The target was a bacterial carrier domain-containing protein.

Target sequence: METVIEQLKTIIADQLDANIERAEITREIPLLEDGLGLDSIMLVELISLVEETFHFQFDEDELDMAIFTNLDTLAAFVTAKQPLQTA

Starting minibinder sequence: SEYLRALRENRGELRREVERLETEEEFFEVLARFVERRGPPRTAEEMEAFLRFGYALFRVFLAALRRRQ

Co-folded model of the target and the binder:
């Protein structure tokens, strides 16, 4: 079982082509300039990859910088979007 | 601000451009050219506006792509 955190690390390290090593990615490091250095375009790309990976769509009013503070804030949002699992 | 005005003034043209694209790579190149021309968002408010702008264009791109299939 792969956690939301581990899936997000894979997206950032392997899919964004952002030159970020997986080892640099911790739960609390900021995603933007004061941390991992994701820029505005990479954030749009991250949104699309998250939607594809976790099978939901952001609503426009959900696009709030608070969600994209760090890995923990993004993972919490993603987890909340998956309230029902097949099991 | 000048950035927010640039977003508003370019939305229609960019919307039409992305409707013709065939791949996500092409879509992100359109965003990259816009940022290269206008510079990146500099504040949290500008970043949120850019994210909503780019996401709205991405949805237009996806909808147009689906119609061709």
């Amino acid at each position: 079982m792969e956690t939301v955190i581990e899936q997000l690390k894979t997206i950032i390290a392997d899919q964004l082509d952002a030159n970020i090593e997986r080892a640099e990615i911790t739960r609390e490091i900021p995603l933007l300039e004061d941390g991992l250095g994701l820029d505005s375009i990479m954030l749009v790309e991250l949104i699309s990859l998250v939607e594809e990976t976790f099978h939901f769509q952001f609503d426009e009013d959900e696009l709030d910088m608070a969600i994209f503070t760090n890995l923990d804030t993004l993972a919490a949002f993603v987890t909340a979007k998956q309230p029902l699992q097949t099991a | 601000s000048e950035y927010l005005r640039a977003l508003r003034e370019n939305r229609g043209e960019l919307r039409r451009e992305v409707e013709r694209l065939e791949t996500e790579e092409e879509f992100f190149e359109v965003l990259a050219r816009f940022v290269e021309r206008r510079g990146p968002p500099r504040t949290a408010e500008e970043m949120e506006a850019f994210l909503r702008f780019g996401y709205a264009l991405f949805r237009v791109f996806l909808a147009a792509l689906r119609r061709r299939q």

All structures and outcomes described here came from computed predictions of the interface, and none was measured.

In the first round, the binder with E48→K was predicted to underperform its parent, the starting design. Binder E48, in helix 3, had rested against target D64 and M65 and hydrogen-bonded to the M65 backbone. Lysine removed the like-charge pairing with D64 but only grazed target L63 and M65, and binder R52 lost its hydrogen bond to the L63 backbone. These contacts apparently outweighed any repulsion.

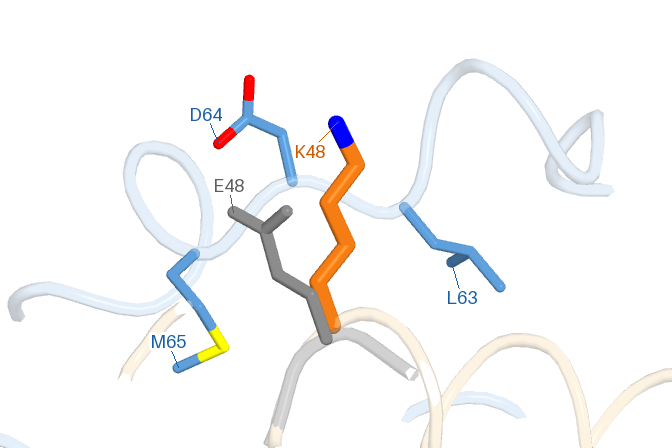
E48→K beside target L63, D64 and M65, with the old side chain in gray, the new one in orange and target residues in blue. In every panel, a dashed line is a polar contact in that particular model; the text goes by what most predictions agree on, which may be fewer bonds.

For R59→Y, also in helix 3, the predicted call was far worse. The arginine had only brushed target Q57, and the variant could not be placed reliably on the target. So slight an original contact did not explain the loss.

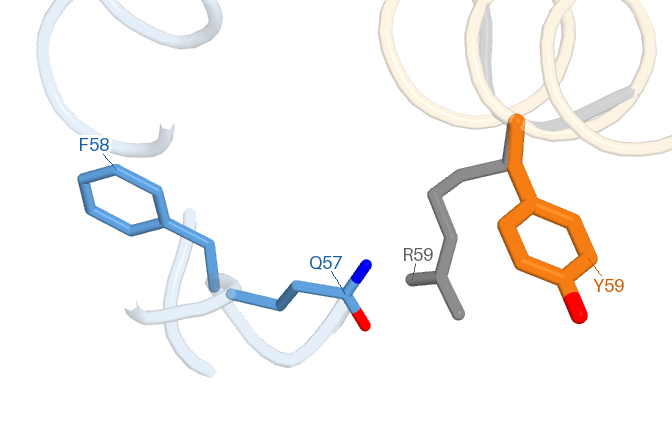
R59→Y, with the variant laid onto the parent's pose, near target Q57 and F58.

F28→E, in helix 2, was evaluated for its effect on binding, and the prediction was strongly unfavorable. The phenylalanine had covered target V44 and E45, whereas glutamate kept only the contact with E45. The mutation probably both removed nonpolar packing and introduced repulsion between neighboring acids.

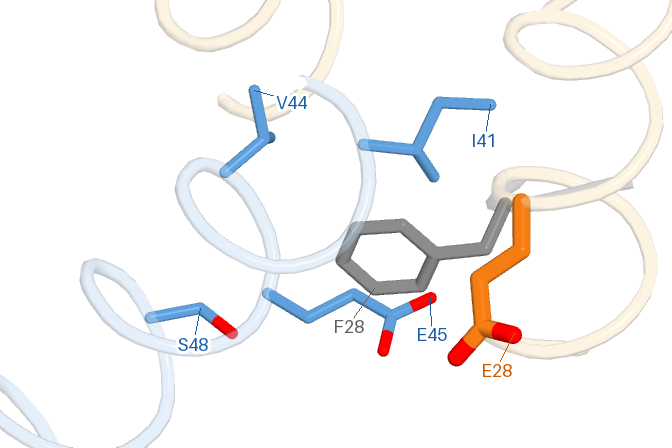
F28→E with target I41, V44, E45 and S48.

The binder with L31→F, in helix 2, was predicted to fall far short of the parent. The leucine had fitted against target I41 and V44, and the variant gave no dependable binding arrangement. A rigid ring may have been too bulky for this hydrophobic site.

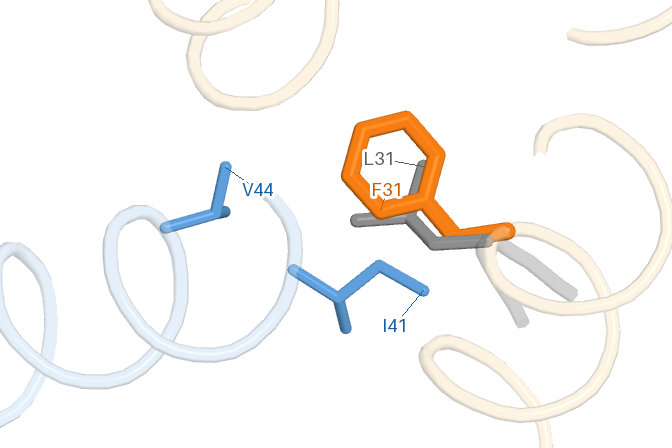
L31→F with target I41 and V44.

For E24→R, in helix 2, the computed verdict was better, and this variant replaced the starting design as the parent. The glutamate had sat near target E52, another negative charge. Arginine removed that pairing and hydrogen-bonded to target S48, while binder L51 gained contact with target I47. Relief of repulsion was a plausible cause.

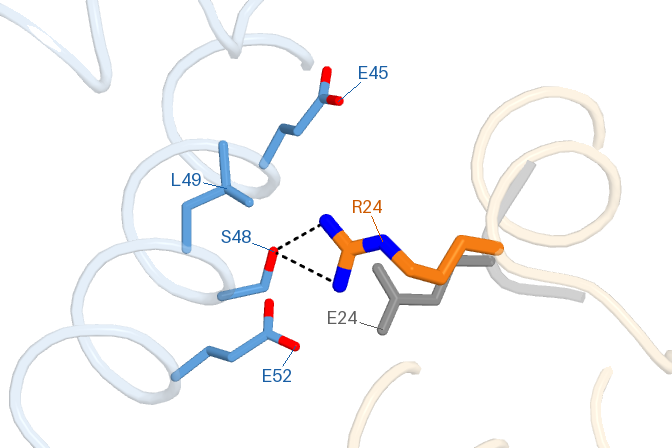
E24→R with target E45, S48, L49 and E52.

E48→K was evaluated again on the new parent, and its predicted effect was unfavorable. As before, the packing against target D64 and M65 and the bond to the M65 backbone gave way to glancing contacts. Binder R52 also lost hydrogen bonds to the backbone of target E60 and L63, suggesting that E48 helped to seat this stretch of helix 3.

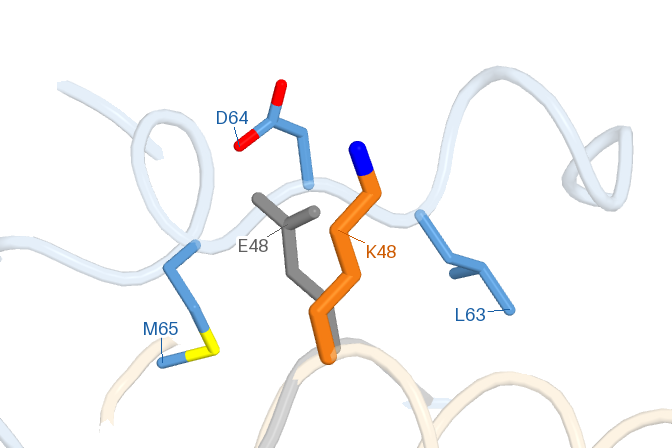
E48→K in round 6, with target L63, D64 and M65.

The binder with L62→R, in helix 3, was predicted to outbind the parent, and the mutation was carried forward. The leucine had made no consistent contact with the target, and arginine just reached target E52. A positive charge could suit this acidic surface, but the contact was too marginal to explain the gain.

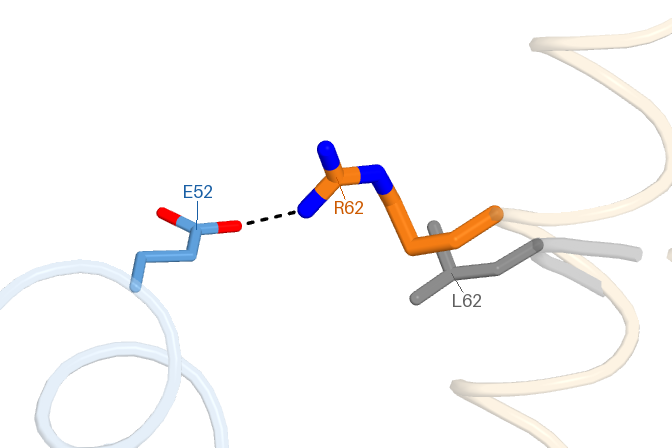
L62→R near target E52.

For R62→F, at the same position, the predicted call was no real difference, and arginine was retained. Phenylalanine had no lasting target contact, and a salt bridge that binder R24 made with target E52 in this parent disappeared. Because an uncharged ring did about as well as arginine, the preceding gain could not be assigned simply to charge.

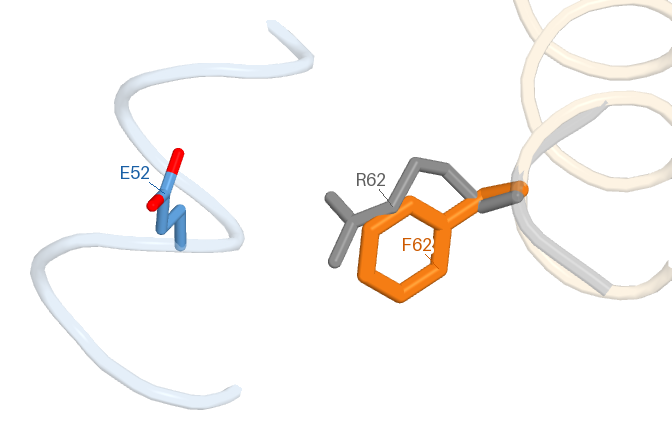
R62→F near target E52.

Y55→M, in helix 3, was assessed next, and its predicted effect on binding was favorable. The tyrosine had lain against target I47, E51, F58 and L63, with hydrogen bonds to E51 and the F58 backbone. Methionine nestled against target I47, S48 and L63. Binder R59 gave up a hydrogen bond to target Q57 and took over the tyrosine's polar partners, forming a salt bridge with target E51 and a hydrogen bond to the backbone of target F58. The bridge between binder R24 and target E52 was lost. The slimmer, flexible methionine may have preserved hydrophobic packing while making room for R59. This variant became the parent.

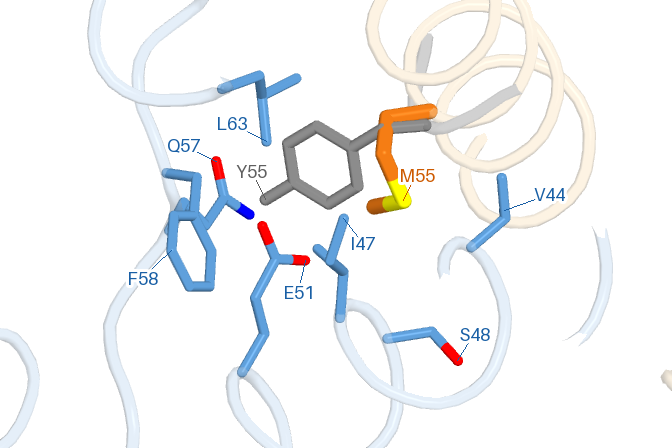
Y55→M with target V44, I47, S48, E51, Q57, F58 and L63.

The binder with A44→V, in helix 3, was predicted to roughly match the parent, and the mutation was not kept. Valine pressed against target M65, which alanine had only skimmed, but the added nonpolar contact brought no evident benefit.

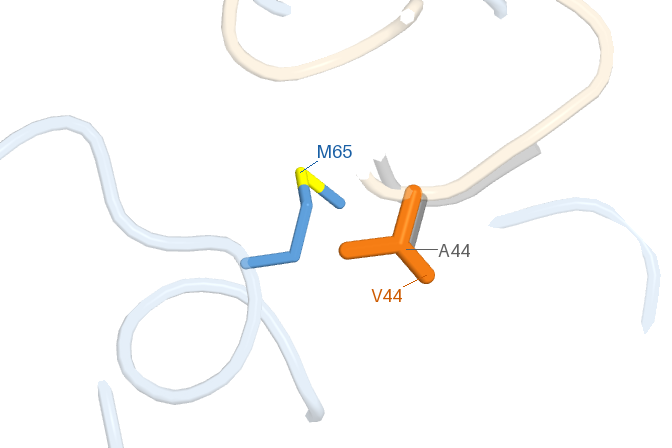
A44→V beside target M65.

For F58→Y, in the binder's helix 3, the computed result was essentially unchanged, and phenylalanine stayed. Either ring leaned on target S48, and the added hydroxyl found no new partner.

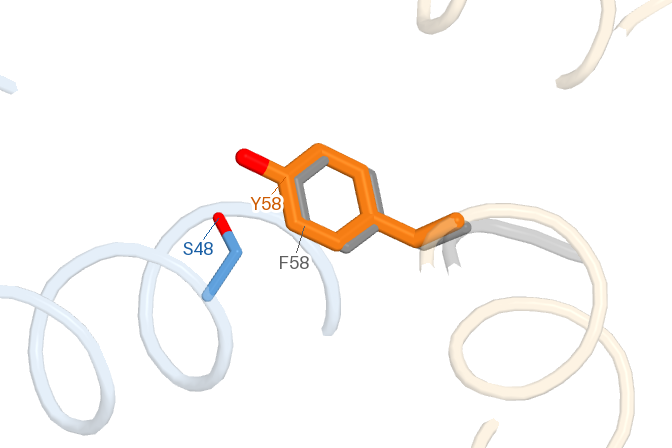
Binder F58→Y beside target S48.

F50→S, in helix 3, was evaluated, and the predicted call was unfavorable. The phenylalanine had spanned target S40, I41 and V44, whereas serine scarcely reached S40 and V44. Binder M55 gained contact with target V44, but this apparently could not replace the nonpolar surface of the ring.

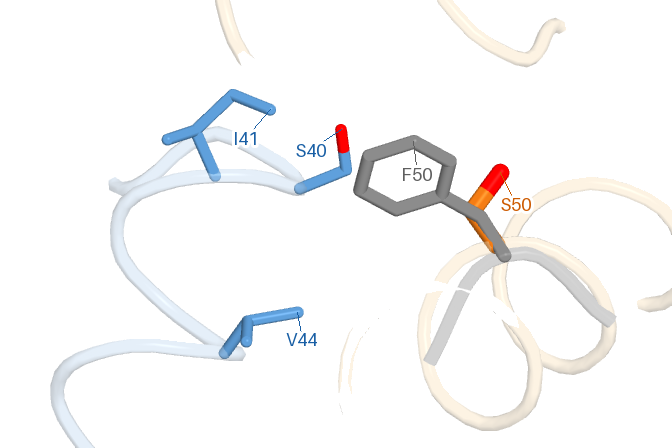
F50→S with target S40, I41 and V44.

The binder with R59→H was predicted to bind about as well as the parent, so arginine was kept. Histidine gave up the salt bridge to target E51 and the bond to the backbone of target F58, and instead packed against and hydrogen-bonded to target E51 and Q57. Binder R62 gained a salt bridge to E51 and a hydrogen bond to Q57, and binder M55 reached target V44. One polar network seemed to substitute for another. Tyrosine had fared much worse at this position, although it is larger and was tried while Y55 was still present.

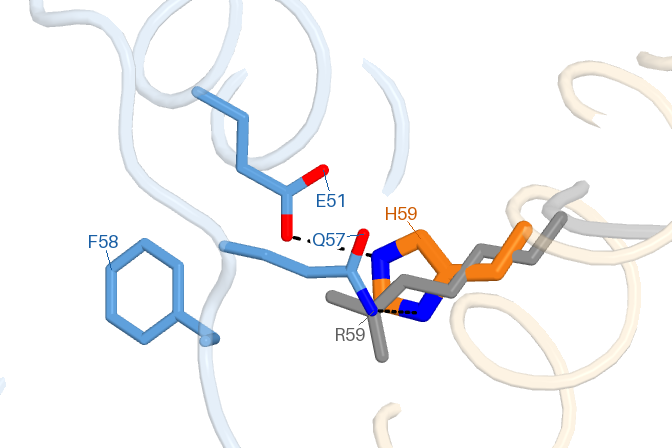
R59→H with target E51, Q57 and F58.

For F50→N, the predicted call was far worse. Asparagine touched and hydrogen-bonded to target S40 but lost the ring's contacts with target I41 and V44. Together with the serine result, this suggested that the position needed hydrophobic bulk. The contacts did not show why asparagine cost more than serine.

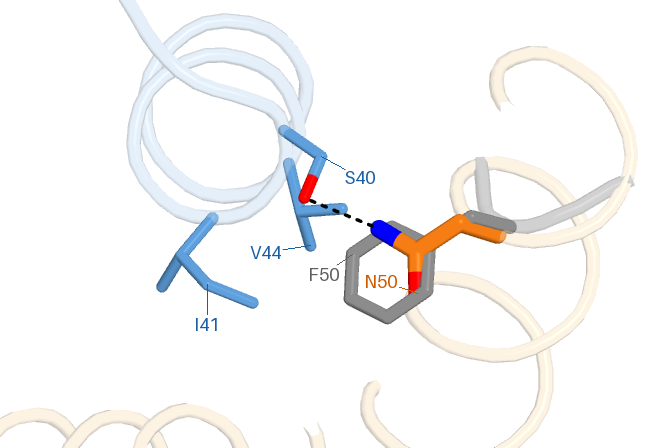
F50→N with target S40, I41 and V44.

A44→G was assessed for its effect on binding, and the prediction was neutral, leaving alanine in place. Glycine, like alanine, made only slight contact with target M65. With valine also tolerated, this side chain appeared to contribute little.

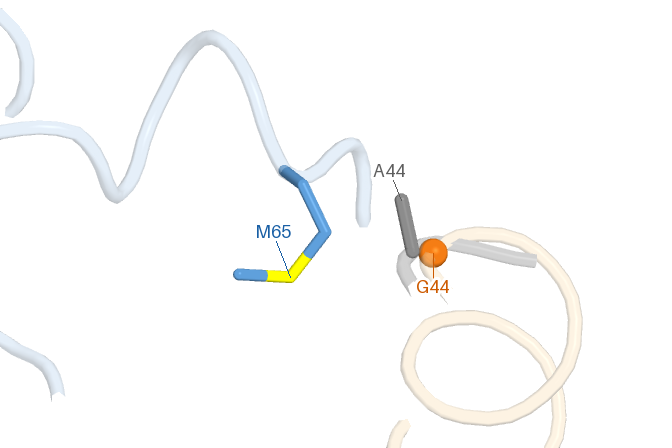
A44→G beside target M65.

The binder with P41→N, in the loop before helix 3, was predicted to bind less well than the parent. Proline's packing against target S40 was exchanged for a hydrogen bond to the same residue. The loss may have reflected poorer packing or a loop loosened by removal of the proline ring.

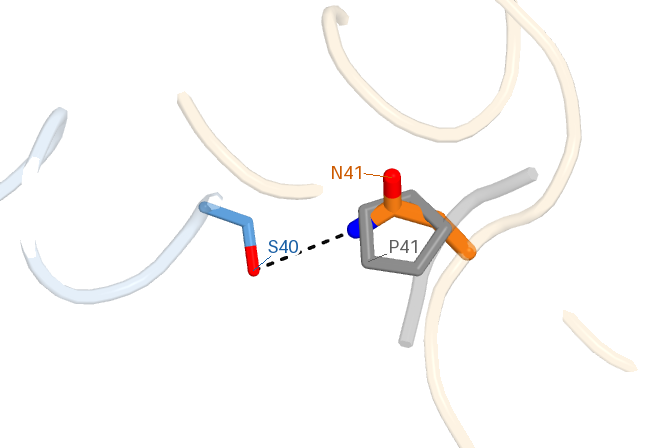
P41→N beside target S40.

For R24→L, the computed call was little difference, and arginine was retained. Leucine lost the hydrogen bond to target S48 and the packing against target L49, making no persistent contact of its own, while binder F28 gained contact with target I41. The earlier benefit of E24→R therefore probably owed more to removing glutamate than to the arginine's contacts.

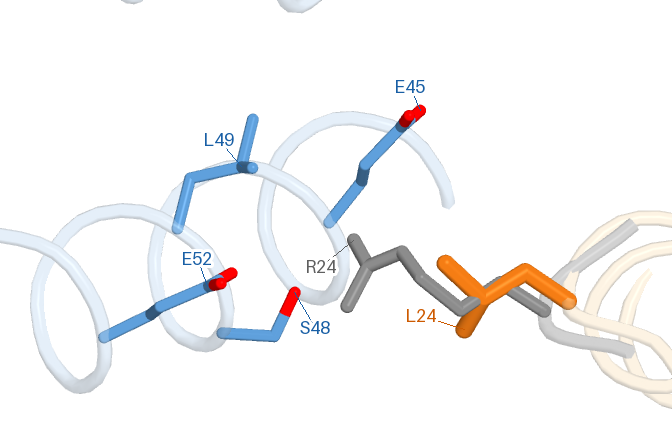
R24→L with target E45, S48, L49 and E52.

The best design overall arose in round 9 and carried E24→R, Y55→M and L62→R. It was predicted to bind far better than the starting design, and its interface was modelled with confidence.

Final sequence: SEYLRALRENRGELRREVERLETREEFFEVLARFVERRGPPRTAEEMEAFLRFGMALFRVFRAALRRRQ

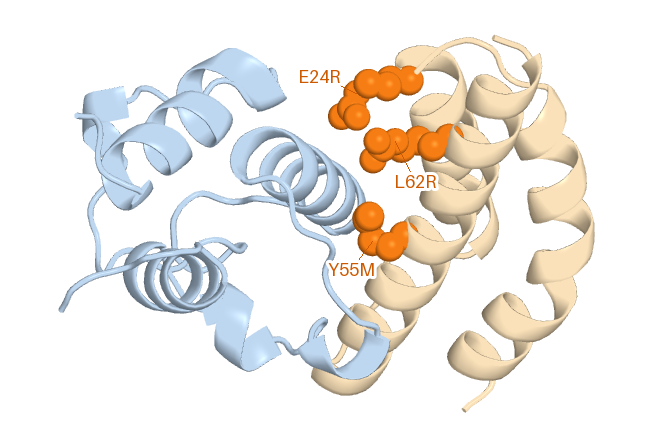
The whole final complex, with the target in pale blue, the binder in pale orange and the side chains that differ from the start as orange spheres.

Taken together, the predictions favored a binder that covered the target's hydrophobic helical face around I41, L43, V44 and I47. Binder F28, L31 and F50 appeared central, with large nonpolar rings preferred to polar side chains at 28 and 50, and leucine to phenylalanine at 31. Methionine was favored over tyrosine at 55, and proline over asparagine at 41. Binder V35, M47 and L51 added nonpolar packing but were never varied. Around this core, the predictions favored keeping binder E48, which along with R52 hydrogen-bonded to the target backbone, and placing arginine or histidine at 59 to engage target E51. Arginine and leucine served about equally at 24, as did arginine and phenylalanine at 62, while binder positions 44 and 58 tolerated the modest changes tried.

The predictions argued against glutamate at binder positions 24 and 28, facing target E52 and E45, against lysine at 48 and, at least in the starting design, against tyrosine at 59. They also disfavored trading nonpolar packing at binder position 41 or 50 for a hydrogen bond to target S40.